# Mutating a nanobody against thioredoxin

Thioredoxin is a small redox protein that reduces disulfide bonds in other proteins. The site considered here lay mostly in its loops.

Target sequence: MPTVELTKDNFEETVTGSEIVLIDFWAAWCGPCRMFGPVYEKAAARHSDIVFGKVDTEAQPELAGAFQISSIPTLMAVRDRTVLYSQPGALPPQALEDLIGRIRAVDMDDVRRQAAGSRGAK

Starting nanobody: EVQLVESGGGLVQPGGSLTLSCAASGSTSRINLMAWYRQAPGKKRELVAGINRNGITVYMDSVKGRFTISRDNAKNSVYLQMNSLRAEDTAVYYCAAKDRGGTRMKYWGQGTLVTVSS

Predicted starting complex, target first:
């Protein structure tokens, strides 16, 4: 599956329309971002059930601001509309595969239970 | 059009700190990205850190956690705080800037030498 350009116009639809979405926040002027691009694209080819999104932070400042992106590259993982990972820095190929494996293995019922407990104090 | 002037280089012992400064003057309203590059003898010039007008940063891996780039848009200035300096950080450090678009820097300073030696 090819990577998907994410914009303010398609972001919500993409995140709600797929179980797992990864997001690479990048810019053309960012050397480490350009070096991470091929790693990210190869992973997209191996994981056709996951949406591999890319946000060009120069073109999408509103999206970058909404997620308080202060450093690039930043990789984010969303499962069932829940952010499970958000860290600055590129990952080498094995680390990215390990992250994907951990995201797939997350017990989402437990995550939702913990989130509900936190909101119970309203 | 745009002139970049670096300052703050010098000789420092391993483990020491320096702050580099770069001031932009001239037609600065279009500058988006400001960055520090370095070139050690016999090596190609490499990006150290960059920061755009919105404050989004990038760092090369070998300086993450040791160097901090910051920017004062009102003064058109960029700073590089360098901590925990190592011998391999010895280089001429260049300030660079560009407008939006592309990957190439348009404006370059003259460079300031940083030497890390015991």
């Amino acid at each position: 599956m090819p990577t998907v350009e994410l914009t303010k116009d398609n972001f919500e639809e993409t995140v709600t329309g797929s179980e797992i979405v990864l997001i690479d926040f990048w810019a053309a002027w960012c050397g480490p971002c350009r070096m991470f691009g091929p790693v990210y694209e190869k992973a997209a080819a191996r994981h056709s059930d996951i949406v591999f999104g890319k946000v060009d932070t120069e073109a999408q400042p509103e999206l970058a601001g909404a997620f308080q992106i202060s450093s690039i590259p930043t990789l984010m993982a969303v499962r069932d509309r829940t952010v499970l990972y958000s860290q600055p820095g590129a990952l080498p190929p094995q680390a990215l595969e390990d992250l994907i494996g951990r995201i797939r293995a997350v017990d989402m019922d437990d995550v939702r239970r913990q989130a509900a407990g936190s909101r119970g104090a309203k | 059009e745009v002139q970049l002037v670096e300052s703050g280089g010098g000789l420092v012992q391993p483990g020491g700190s320096l702050t580099l400064s770069c001031a932009a003057s001239g037609s600065t309203s279009r500058i988006n990205l400001m960055a520090w590059y370095r070139q050690a003898p016999g090596k190609k010039r490499e990006l150290v850190a960059g920061i755009n007008r919105n404050g989004i940063t990038v760092y090369m891996d070998s300086v993450k956690g040791r160097f901090t780039i910051s920017r004062d848009n009102a003064k058109n200035s960029v700073y590089l705080q360098m901590n925990s300096l190592r011998a391999e950080d010895t280089a001429v450090y260049y300030c660079a800037a560009k407008d939006r678009g592309g990957t190439r820097m348009k404006y370059w300073g003259q460079g300031t030498l940083v030497t890390v030696s015991s």

The site comprised the target's loop residues A27 to C30, T57, E58 and I69 to I72, plus helix residues P32, R34, P61 and A64. Numbering runs sequentially along each chain, without an antibody scheme. All structures and binding outcomes were computed, not measured.

Initially, all three nanobody binding loops took part. In CDR1, N32 hydrogen-bonded to target E58 and L33 rested against target W29. CDR2 reached both residues, along with target C30, P32, T57 and S70 to I72. In CDR3, R100 formed a salt bridge with target E58 and T103 touched target A28.

Each trial mutated the baseline, meaning the best nanobody so far.

## Trial 1: N to G at position 52, G to D at position 102

This pair was predicted to lose much of the baseline's affinity. Binder N52 had rested on target W29 and hydrogen-bonded to target E58, while G102 had no steady contact. The variant could not be placed reliably. Removing the asparagine or adding an acid near E58 could each have been responsible.

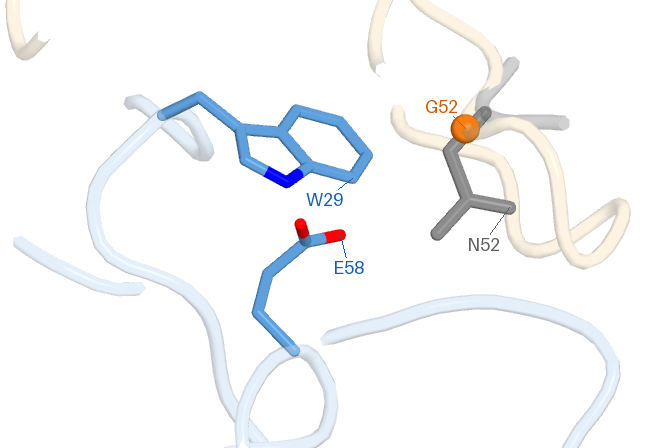
N to G at position 52 beside target W29 and E58, with old side chains gray, new ones orange and target residues blue in all close-ups. Only one of the repeated predictions is pictured each time, with dashes for its possible hydrogen bonds; the text follows the consensus of the predictions, so the two can differ.

## Trial 2: V to D at position 58

Against the baseline, aspartate was predicted to bind far worse. Binder V58, in CDR2, had nestled against target W29, C30 and P32, and no convincing complex emerged without it. Burying a charge against that nonpolar patch was probably too costly.

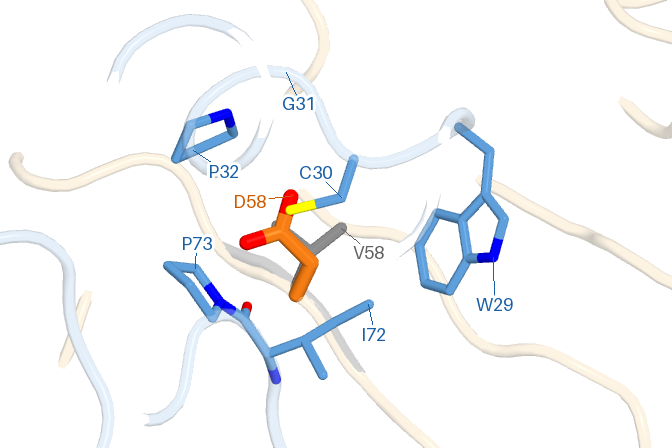
V to D at position 58 near target W29, C30, P32 and I72.

## Trial 3: T to I at position 103

This mutation was affinity-neutral in the model and was not kept. Both side chains leaned on target A28, suggesting that the threonine's hydroxyl was dispensable and a greasier residue added little.

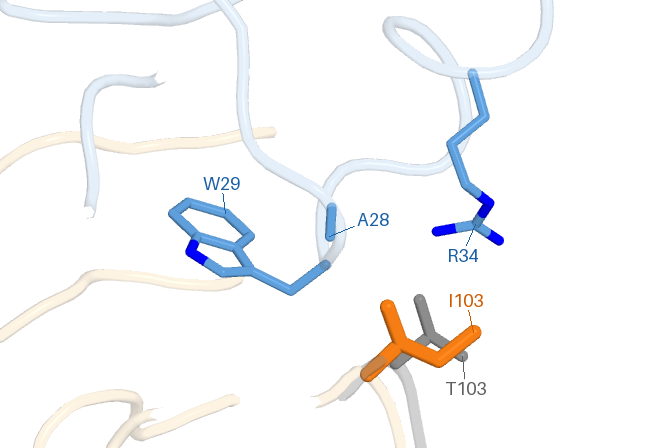
T to I at position 103 near target A28, W29 and R34.

## Trial 4: V to L at position 58

Leucine seemed to hurt predicted binding badly. Valine's fit against target W29, C30 and P32 gave way to an uncertain placement of the whole binder. Both residues are hydrophobic, so shape was the likelier problem: leucine branches one carbon farther from the backbone.

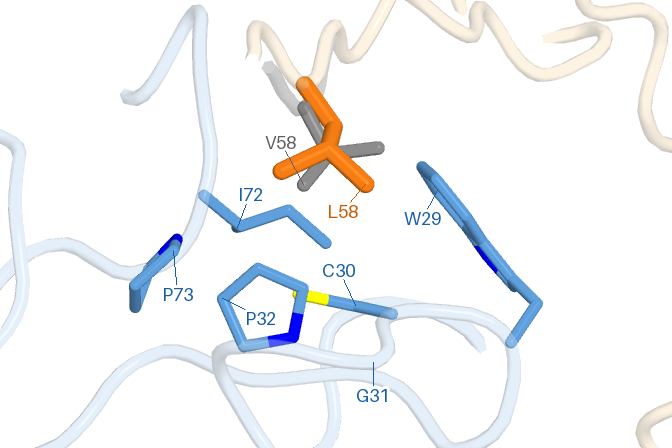
V to L at position 58 near target W29, C30, P32 and I72.

## Trial 5: L to V at position 33, T to F at position 57, V to I at position 58, T to V at position 103

This variant was predicted to gain affinity and became the baseline. Binder V33 stayed against target W29. F57 kept the backbone hydrogen bonds to target S70 and I72, trading threonine's side-chain bond for packing against S70 and S71. I58 held target W29 and C30 but lost P32, while V103 reached target R34 as well as A28.

Elsewhere, binder N52 lost its contacts, and K98 replaced R100 in the salt bridge to target E58. No single mutation could be credited.

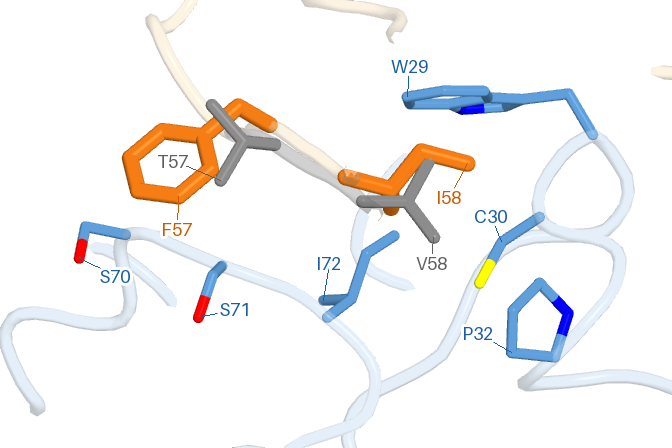
T to F at position 57 and V to I at position 58 near target W29, C30, P32 and S70 to I72.

## Trial 6: G to F at position 55

Computed binding came out worse than the baseline's. Both residues only grazed target S70, and the neighboring binder I56 lost its contact with target S71. Glycine permits backbone angles that phenylalanine resists, so the mutation may have distorted CDR2.

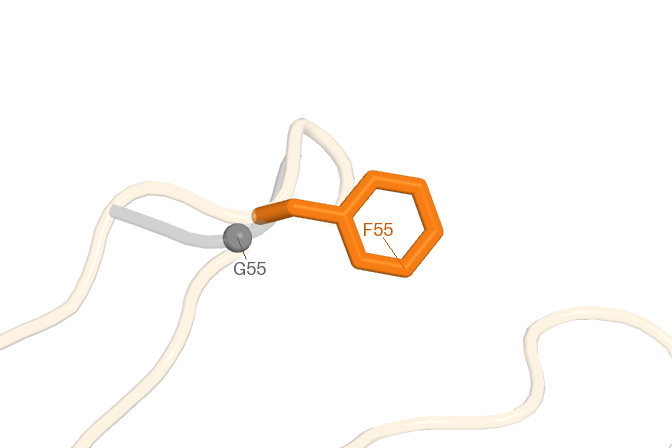
G to F at position 55, with no target residue near enough to draw.

## Trial 7: I to S at position 56

This was a strongly affinity-reducing mutation in the prediction. Binder I56 had sat against target T57, S71 and I72, whereas the serine variant found no dependable binding position. A small polar side chain probably could not fill that space.

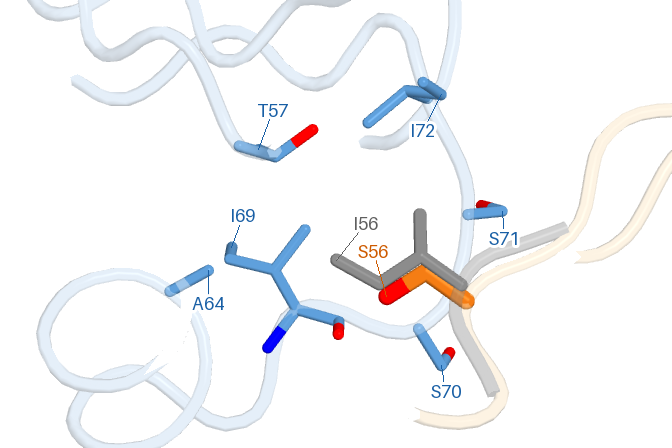
I to S at position 56, overlaid on the earlier pose, near target T57, I69, S71 and I72.

## Trial 8: R to M at position 100

Methionine seemed not to matter for predicted binding, and arginine stayed. Binder R100 had hydrogen-bonded to the backbone of target E58, while M100 made no lasting contact. That bond apparently contributed little, perhaps because binder N32 and K98 already engaged E58.

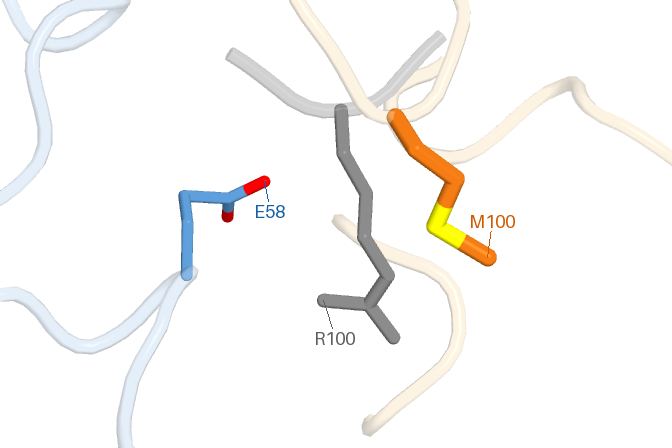
R to M at position 100 beside target E58.

## Trial 9: V to Y at position 33

The tyrosine variant was expected to lose a great deal of affinity. Valine, like leucine before it, had fitted against target W29, but with tyrosine the complex became uncertain. The large, rigid ring may have crowded the tryptophan.

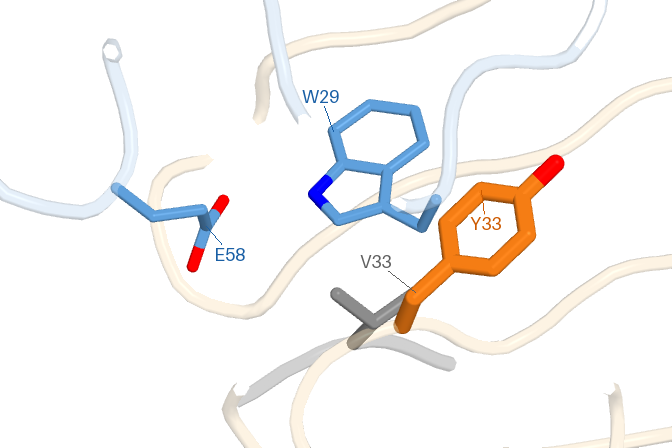
V to Y at position 33 near target W29 and E58.

## Trial 10: R to S at position 30, I to G at position 56, F to I at position 57, I to L at position 58

Compared with the baseline, modelled binding was far worse. Binder R30 had no regular partner, but positions 56 to 58 had gripped target W29, C30, T57 and S70 to I72. No trustworthy arrangement remained. Earlier single mutations made the loss of I56 and the leucine at 58 plausible causes.

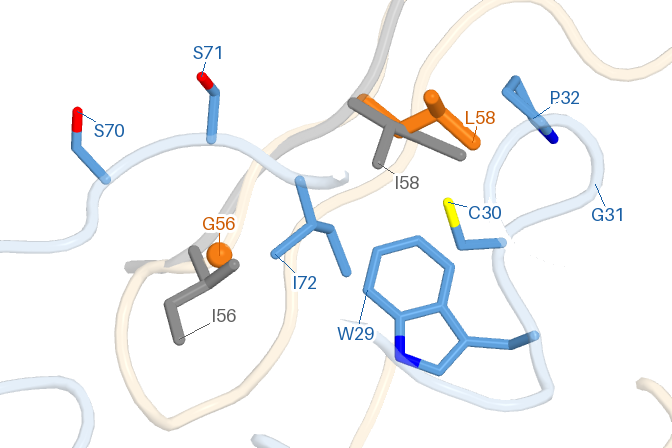
I to L at position 58 and I to G at position 56, overlaid on the earlier pose, near target W29, C30, S71 and I72.

## Trial 11: N to D at position 32, I to Y at position 56, I to T at position 58, V to L at position 103

Together these mutations sharply reduced predicted affinity, leaving no reliable complex to inspect. Aspartate replaced a hydrogen-bond partner of target E58 with a like charge, and tyrosine and threonine put hydroxyls into two nonpolar CDR2 contacts. Leucine enlarged the side chain facing target A28 and R34. Any of these might have contributed.

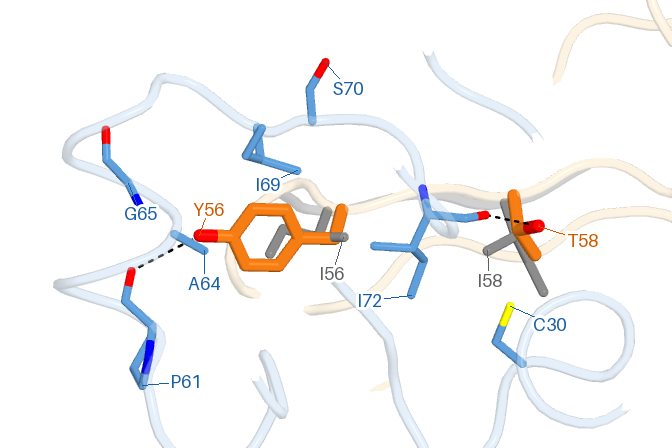
I to Y at position 56 and I to T at position 58 near target C30, A64, I69 and I72.

## Trial 12: I to M at position 58

Methionine seemed to help predicted binding greatly and joined the baseline. Where isoleucine had touched target W29 and C30, M58 also reached target P32 and I72. Binder N52 regained its hydrogen bond to target E58, while K98 lost its salt bridge.

Methionine is long, flexible and unbranched. It could probably follow the contours of this nonpolar patch in a way that the similarly sized leucine could not.

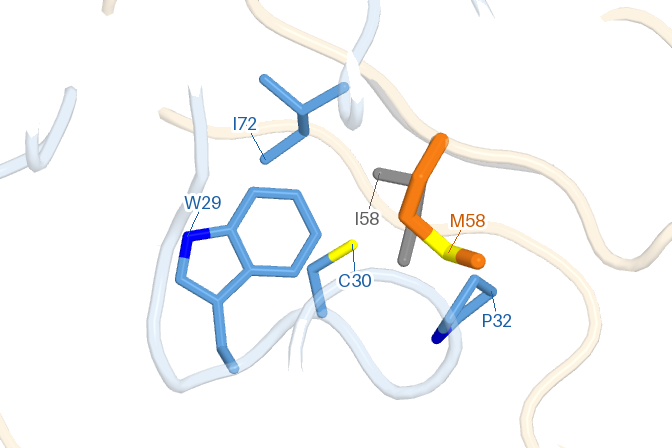
I to M at position 58 near target W29, C30, P32 and I72.

## Trial 13: G to V at position 50, N to D at position 52, F to S at position 57, G to V at position 102

This variant was predicted to suffer a large loss of affinity. Binder D52 lost the hydrogen bond to target E58, possibly through repulsion. S57 kept only the backbone bond to target S70, and V103 came away from target A28 and R34.

Binder V102 merely brushed target E58. V50 did settle against target W29, and K98, R100 and G101 gained contacts with E58, but these evidently did not compensate.

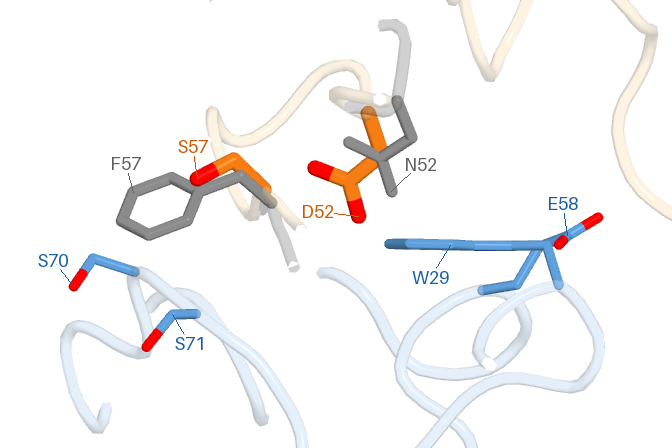
F to S at position 57 and N to D at position 52 near target W29, E58, S70 and S71.

## Trial 14: V to L at position 33, I to G at position 56, F to T at position 57, D to E at position 99

Set against the baseline, predicted binding was far worse, with no credible docking. Binder L33 and T57 restored starting residues, and D99 had lacked a stable contact. Suspicion therefore fell on glycine, which removed the side chain lying against target T57 and I72, although it was not tested alone.

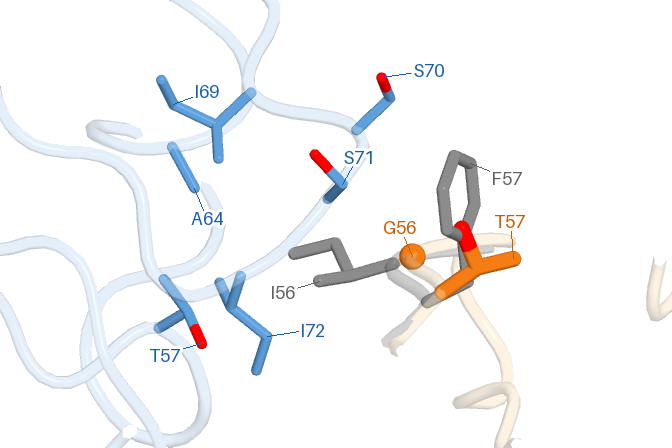
I to G at position 56 and F to T at position 57, overlaid on the earlier pose, near target T57 and I69 to I72.

## Trial 15: F to T at position 57

Alone, this reversion was computed to be affinity-neutral, so phenylalanine stayed. Threonine preserved the backbone bonds to target S70 and I72 and replaced ring packing with a hydrogen bond to the S70 backbone. Binder M60 also met target P32. The backbone pairing appeared to matter more than the ring.

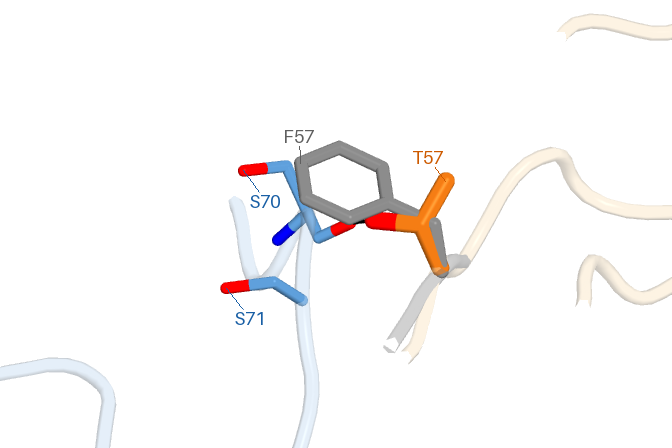
F to T at position 57 beside target S70 and S71.

## Trial 16: N to Q at position 52, F to Q at position 57

The two glutamines seemed to help modelled binding, and both were kept. Binder Q52, one carbon longer than asparagine, exchanged the bond to target E58 for hydrogen bonds to target W29 and T57, and lay against W29. Q57 gave up the ring packing but retained the backbone pairing with target S70 and I72.

Binder I56 also reached target I69, while K98 regained its salt bridge to target E58 and R100 leaned on that residue. Q52's reach offered a plausible explanation, but neither mutation was isolated.

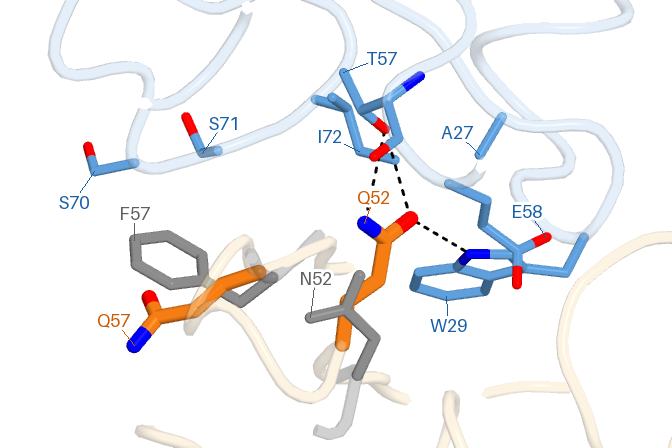
F to Q at position 57 and N to Q at position 52 near target W29, T57, E58 and S70 to I72.

## The resulting nanobody

The design from trial 16 was the best overall, predicted to bind far better than the start. It carried L to V at position 33, N to Q at position 52, T to Q at position 57, V to M at position 58 and T to V at position 103.

Final sequence: EVQLVESGGGLVQPGGSLTLSCAASGSTSRINVMAWYRQAPGKKRELVAGIQRNGIQMYMDSVKGRFTISRDNAKNSVYLQMNSLRAEDTAVYYCAAKDRGGVRMKYWGQGTLVTVSS

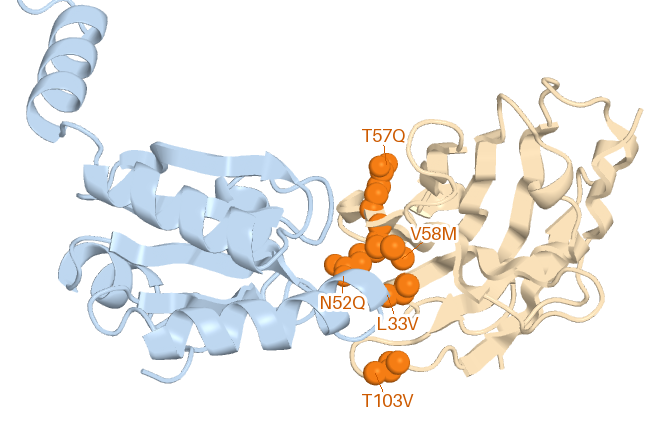
The final complex, with thioredoxin pale blue, the nanobody pale orange and side chains that differ from the start as orange spheres.

## What thioredoxin wanted from a binder

The predictions favored a CDR2 with two hydrophobic side chains flanking a backbone pairing. Isoleucine at binder position 56 lay against target T57, I69, S71 and I72. Methionine at 58, the clearest single gain, covered target W29, C30 and P32. Between them, position 57 accepted threonine, phenylalanine or glutamine, each with backbone bonds to target S70 and I72.

Around target W29, the favored design placed a modest aliphatic residue at 33 and a neutral amide at 52, supported by K98 and M105. Target E58 took polar and positive partners in binder N32, K98, R100 and the G101 backbone, though R100 had been replaceable. Position 103, facing target A28, tolerated threonine, isoleucine or valine.

The predictions argued against aspartate or leucine at binder position 58, shrinking I56, and aromatic rings at 33 or 55. New acids near target E58 also looked unfavorable, although they were only tried alongside other mutations.